# Reshaping a minibinder's interface with tubulin-specific chaperone A

The target is tubulin-specific chaperone A from Streptophytina.

Target sequence: MSDVKSLKLRAGICKRLLKELKSYETEVEKDAARVEEMKASGADSHDIKQQENVLAESRMMVPDCRKRLEAAYYDLESTVDGARDDTALVDTSEFKEALEILAEASQVVG

Starting binder sequence: SEAYAIFRRQLRELAARVDNGETTLEQAIEDYNEILRQAEEADPALLEALRFEIESVGEAIRERARAQ

Predicted complex (target, then binder):
Amino acid sequence: MSDVKSLKLRAGICKRLLKELKSYETEVEKDAARVEEMKASGADSHDIKQQENVLAESRMMVPDCRKRLEAAYYDLESTVDGARDDTALVDTSEFKEALEILAEASQVVG
Amino acid sequence: SEAYAIFRRQLRELAARVDNGETTLEQAIEDYNEILRQAEEADPALLEALRFEIESVGEAIRERARAQ
């Protein structure tokens, strides 16, 4: 795999996982709000329990996605570090996008 | 639903295998199509409900293919 293709692949994985993390975090908020709406409206206890199970599942998606994003972030960071002194790579749009993705992911990964 | 949770997990696990290089592209495409076939057979509405995960796996496969 060429260095440019590797940058593009690893940046794409990070970008996709960032989108997924935001989507799952939004889903958790929606599922939690649904549970509270059902309780406030006096919904059947069996239905509330089923919705609580849905919430529990969506809550599990976030830490799993964050762990996958963390792994992808370090892979991308390592690839960018290896390319930093390569004049054929540093001016590519792929390298510039990789830097942008690293910056965004670092805010979520820490 | 239980079917929704099962297929959602299968799609997420497939995307992870693609990202980690733990499957060939041919096998990933076969697994992807089989999951979609099974989900549609179980309930056609699942394809819309799982649209996000379906698109995510497709993107993972295409990204890997371009890197080959």
């Amino acid at each position: 795999m060429s260095d440019v293709k590797s940058l593009k692949l690893r940046a794409g994985i990070c970008k996709r996982l960032l989108k997924e993390l935001k989507s799952y975090e939004t889903e958790v908020e929606k599922d939690a709000a649904r549970v509270e709406e059902m309780k406030a409206s006096g919904a059947d206890s069996h239905d509330i329990k089923q919705q609580e199970n849905v919430l529990a599942e969506s809550r599990m998606m976030v830490p799993d996605c964050r762990k996958r994003l963390e792994a992808a972030y370090y892979d991308l960071e390592s690839t960018v570090d290896g390319a930093r002194d390569d004049t054929a790579l540093v001016d590519t749009s792929e390298f510039k996008e990789a830097l942008e993705i690293l910056a965004e992911a670092s805010q979520v990964v820490g | 639903s239980e079917a929704y949770a099962i297929f959602r997990r299968q799609l997420r696990e497939l995307a992870a295998r693609v990202d980690n290089g733990e499957t060939t592209l041919e096998q990933a495409i076969e697994d992807y199509n089989e999951i979609l076939r099974q989900a549609e057979e179980a309930d056609p509405a699942l394809l819309e409900a799982l649209r996000f995960e379906i698109e995510s796996v497709g993107e993972a496969i295409r990204e890997r293919a371009r890197a080959q």

Every structure and every effect on binding described here is a computer prediction, not a measurement.

## Helix 1 and the target's arginines

The first step, A16D in the binder's helix 1, leaves computed binding about level. Alanine only grazes the target's R68, and aspartate does the same, forming no salt bridge despite its opposite charge. The starting design remains the template, the best design so far, on which each swap is made and judged.

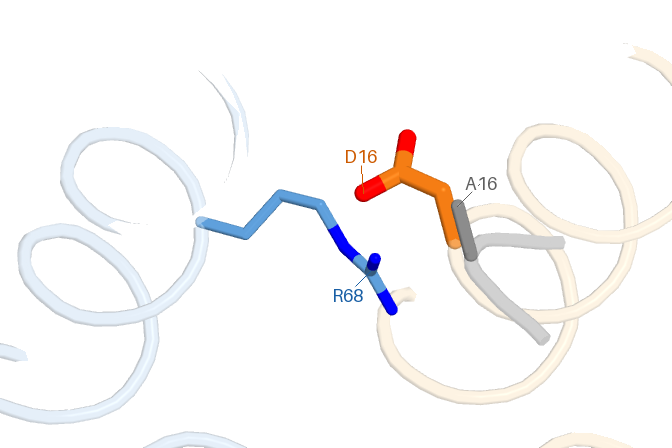
A16D beside target R68, with the old side chain in gray, the new one in orange and the target in blue. Here and below, any dashes link polar atoms that lie close in one sampled model; the discussion ignores those that don't recur across predictions.

One turn along the helix, D19T is predicted to diminish binding. The aspartate rests against the target's I13 and forms salt bridges with its R16 and R68. With threonine, the binder cannot be placed reliably, plausibly because a neutral side chain cannot replace those charge pairs. The template keeps D19.

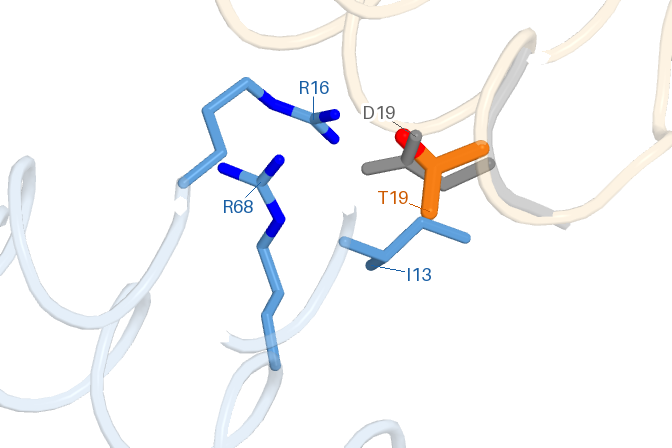
D19T laid onto the template's pose, with target I13, R16 and R68.

## The binding faces of helices 1 and 3

Pairing F52E with E63T in helix 3 brings a large predicted loss. In the template, F52 lies against the target's K19, E20 and S23, while E63 touches its G12 and forms a salt bridge with its R16. The variant has no dependable modelled position, and this step cannot divide the blame between losing the ring and losing the bridge. Neither swap is kept.

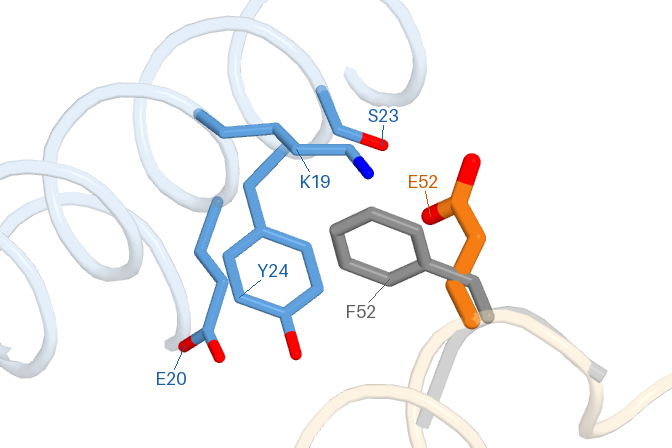
F52E laid onto the template's pose, with target K19, E20, S23 and Y24.

Computed binding goes down sharply with R12E in helix 1. The arginine leans on the target's Y24 and M61 and pairs with its D64, though it also sits near the positive R68. Where the variant docks is uncertain, but glutamate would probably turn the attraction to D64 into repulsion. R12 stays.

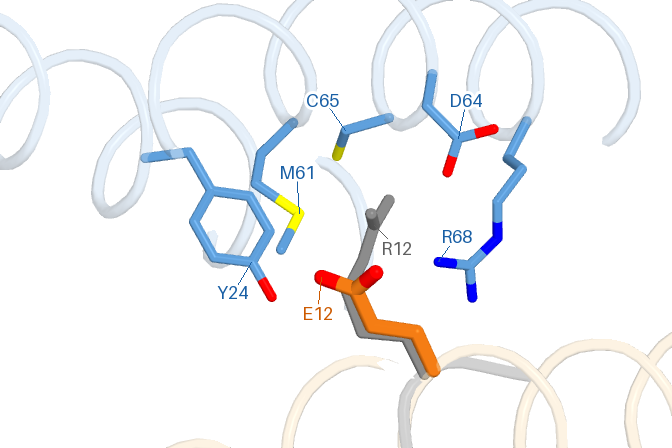
R12E overlaid on the template's pose, among target Y24, M61, D64, C65 and R68.

The opposite reversal, E59R in helix 3, is expected to reduce affinity greatly. E59 makes only glancing contact with the target's R16 and K19, yet the variant finds no convincing placement. Both neighbors are positive, so they likely repel an arginine: charge can matter without close contact. The swap is dropped.

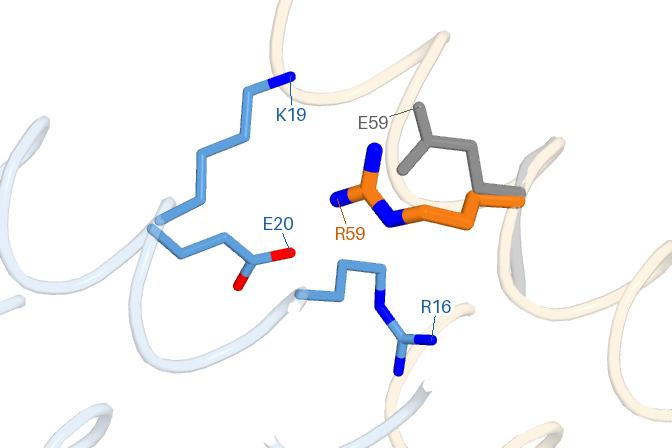
E59R overlaid on the template's pose, near target R16, K19 and E20.

With S56Y in helix 3 and Q68W in the terminal loop, the design is predicted to bind far worse. S56 hydrogen-bonds to the target's E20, and Q68 makes a backbone hydrogen bond with its K5. The variant's position is too uncertain to read new contacts. A bulky ring may not fit where serine sits, but either swap could be responsible, and both are discarded.

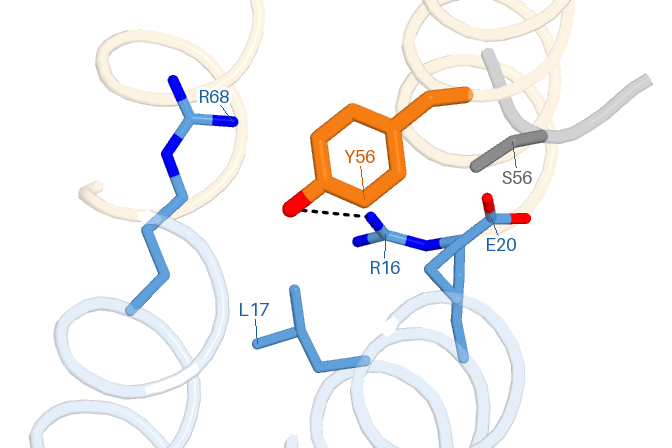
S56Y with target R16, L17, E20 and R68.

## The edges of the interface

Near the end of helix 3, R66D is predicted to boost binding strongly. The arginine sits close to the target's K8, positive against positive, whereas aspartate merely brushes its K5. Relief of repulsion is the likely benefit, since D66 forms no salt bridge itself. Elsewhere, binder R12 gains a hydrogen bond to the backbone of target M61, and binder E59 gains a salt bridge with target K19. This variant becomes the template.

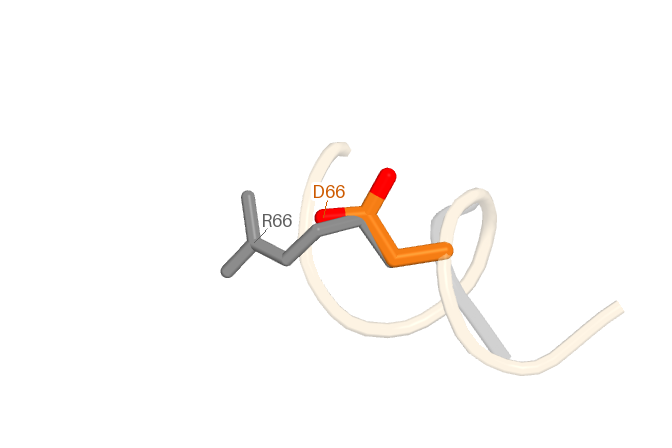
R66D, with no target residue near enough to be drawn.

Back in helix 1, A16K gives a predicted loss. Unlike alanine, lysine presses against the target's R68 and forms a salt bridge with its D64. However, the binder's R8 loses its contact with target M61, and R12 loses its hydrogen bond to that residue's backbone. The long, positive side chain may unsettle its neighbors by more than its new bridge is worth. A16 is retained.

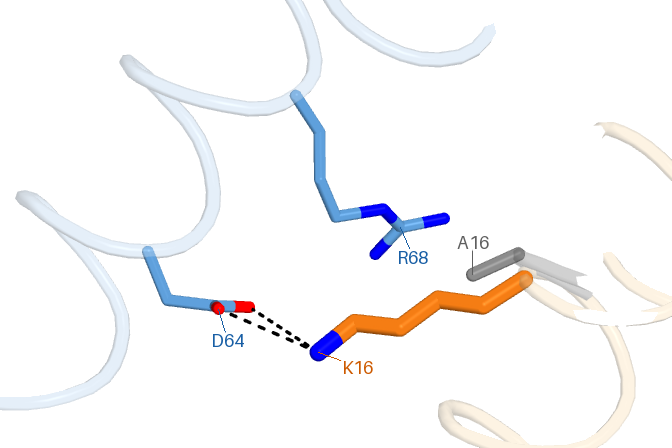
A16K beside target D64 and R68.

E53F in helix 3 makes no appreciable difference to predicted binding. A hydrogen bond to the target's Y24 gives way to packing against the same residue, while binder R12 loses hydrogen bonds to Y24 and the M61 backbone. The changes may roughly cancel, and the template stays as it is.

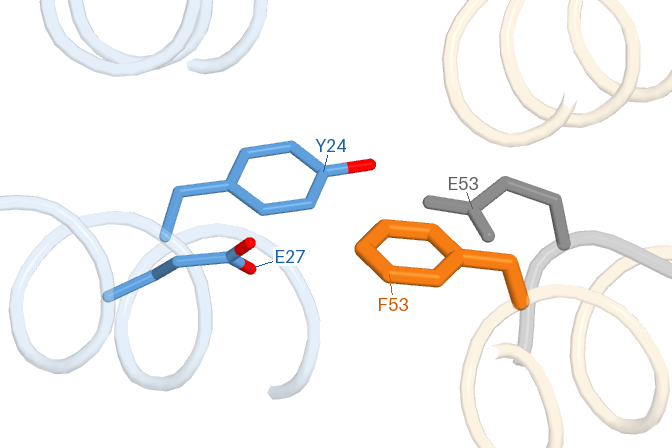
E53F beside target Y24 and E27.

The next step combines A5I in helix 1 with R64L in helix 3, and computed binding goes up. Isoleucine settles against the target's E57, which alanine hardly reaches. Leucine, by contrast, touches the target's L9 less than arginine does. Added packing at position 5 could help, as could removing a positive charge near the target's lysines, but the two cannot be separated. Both swaps enter the template.

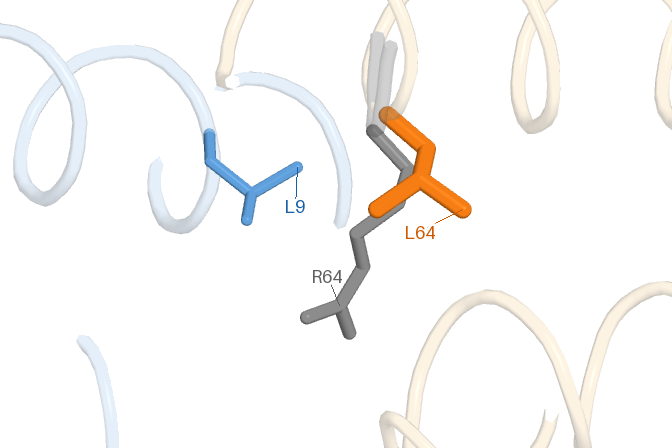
R64L beside target L9.

## Around the target's E20, Y24 and M61

Together, R12N in helix 1 and E53L in helix 3 leave expected affinity essentially unchanged. Asparagine gives up the salt bridge with target D64, but keeps contact with M61 and hydrogen-bonds to Y24 and R68. Leucine loses the glutamate's hydrogen bond to Y24 and only skims the surface. The binder's Y4 and R8 also gain hydrogen bonds to the target's E27 and S58, respectively. These new bonds seem to offset the losses, but the pair is not adopted.

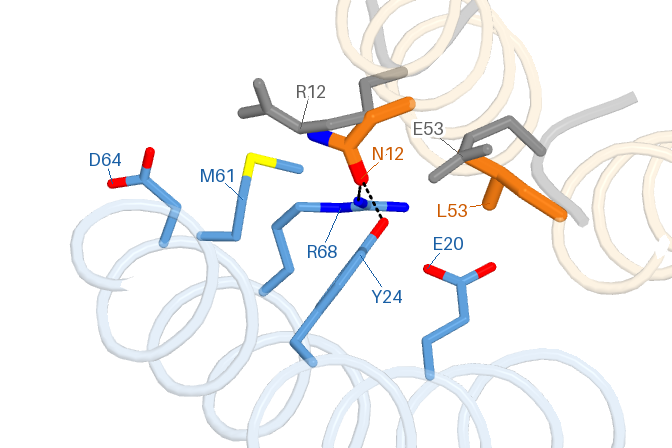
R12N and E53L among target E20, Y24, M61, D64 and R68.

A design carrying R12Y and S56D is predicted to bind worse. Tyrosine nestles among the target's Y24, M61, D64 and R68, trading the arginine's salt bridge for hydrogen bonds to D64, R68 and the C65 backbone. Aspartate pairs with target R16, but puts a negative charge beside target E20, where serine offers a hydrogen bond. That repulsion may outweigh the added contacts, though neither swap is tested alone. The template keeps R12 and S56.

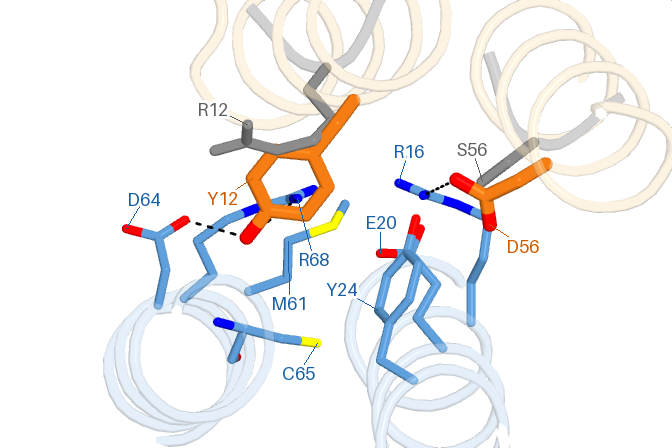
R12Y and S56D among target R16, E20, Y24, M61, D64, C65 and R68.

Combining R8M in helix 1 with E53D produces a large predicted loss. R8 forms a salt bridge with the target's E27 and lies against its M61; methionine does neither and meets E57 instead. The shorter aspartate at position 53 loses the hydrogen bond to target Y24. Because other swaps give up that bond at little apparent cost, R8M is the likelier cause, although this remains an inference. Both are set aside.

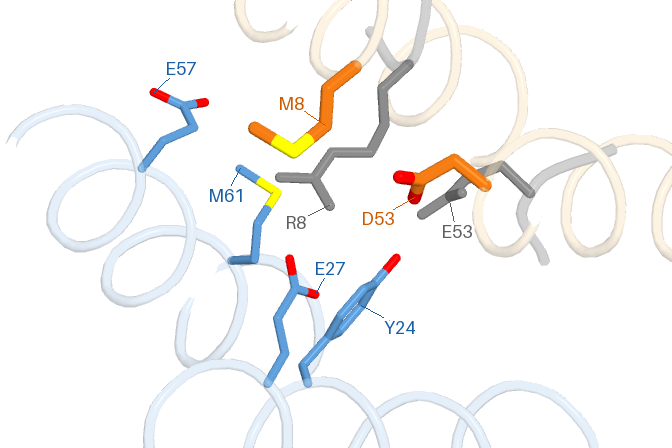
R8M and E53D with target Y24, E27, E57 and M61.

## Along helix 3

With F52E alone, computed binding holds about steady. The ring covers the target's E20, S23 and Y24, while glutamate scarcely reaches S23, so the contacts do not explain this tolerance. The result casts suspicion on E63T in the earlier pairing, though the template has changed since then. F52 remains.

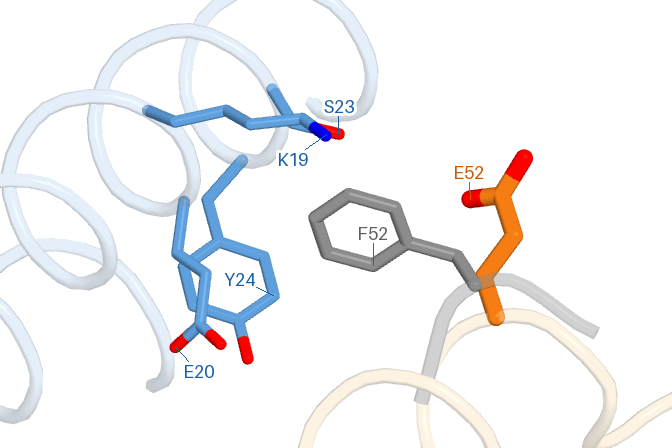
F52E with target K19, E20, S23 and Y24.

V57L and E63N together are expected to enhance affinity. Neither valine nor leucine at position 57 makes lasting contact with the target, so any effect there is probably within the binder. At position 63, asparagine exchanges the contact with target G12 and the salt bridge with R16 for contact with L9 and a hydrogen bond to its backbone. Binder D19 also loses its bridge to target R68. Neither swap can be credited alone, and both join the template.

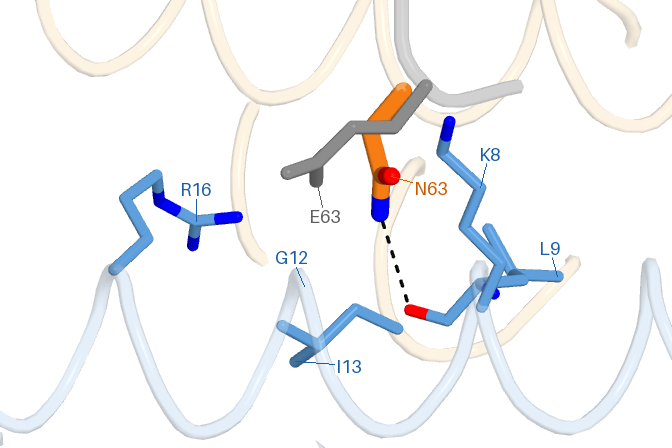
E63N with target K8, L9, G12, I13 and R16.

When F52E is paired with S56E, computed binding goes down steeply. Position 52 loses its packing, and position 56 leaves the target's E20 for a salt bridge with its K19. On helix 1, I5 parts from target E57 and R8 from target M61, suggesting that the whole binder shifts. Since F52E alone is neutral on the previous template, S56E or the combination is the likely cause, perhaps through repulsion from E20. The pair is rejected.

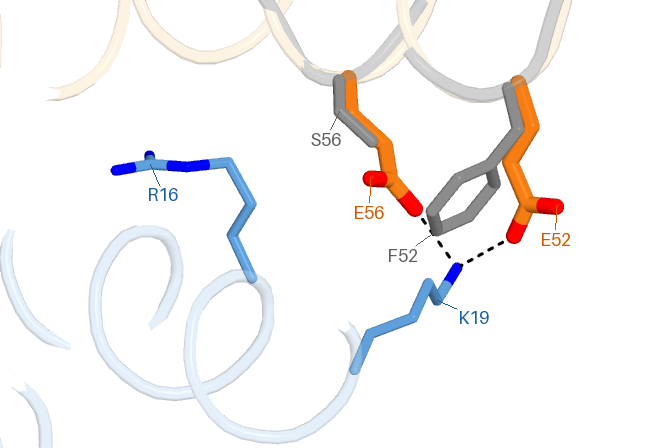
F52E and S56E near target R16 and K19, with the old binder laid onto the new pose.

## The interface as a whole

The highest-ranked design carries A5I, V57L, E63N, R64L and R66D. It is predicted to bind far better than the start, and its interface is modelled with confidence.

Final binder sequence: SEAYIIFRRQLRELAARVDNGETTLEQAIEDYNEILRQAEEADPALLEALRFEIESLGEAIRNLADAQ

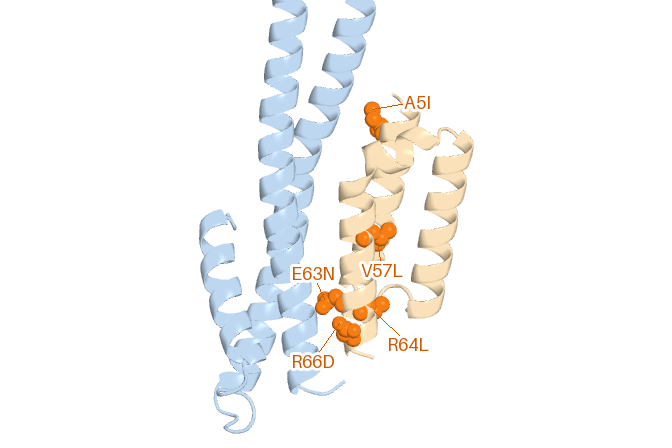
The final complex, with the target in pale blue, the binder in pale orange and side chains that differ from the start as orange spheres.

On helix 1, the predictions favor charges that complement the target. Binder R8 pairs with target E27, R12 with E20 and D64, and D19 with R16, while both binder arginines also lie against M61. Asparagine is tolerated at position 12, at least alongside E53L. Isoleucine at position 5, favored together with L64, extends the contact to target E57.

On helix 3, they favor a small, neutral serine at position 56 beside target E20, and a negative side chain at position 59 near R16 and K19. N63, favored together with L57, meets target L9, as does the binder's A67. At position 66, aspartate is strongly preferred to arginine. Positions 52 and 53 contact the patch around target Y24, but each tolerates a very different side chain.

The predictions argue against positive charge at binder positions 16, 59 and 66, negative charge at 12, and giving up the aspartate at 19. On the weaker evidence of paired swaps, they also discourage replacing R8 or putting a bulky or acidic residue at 56. Overall, they favor matching the target's local charges over simply adding contacts.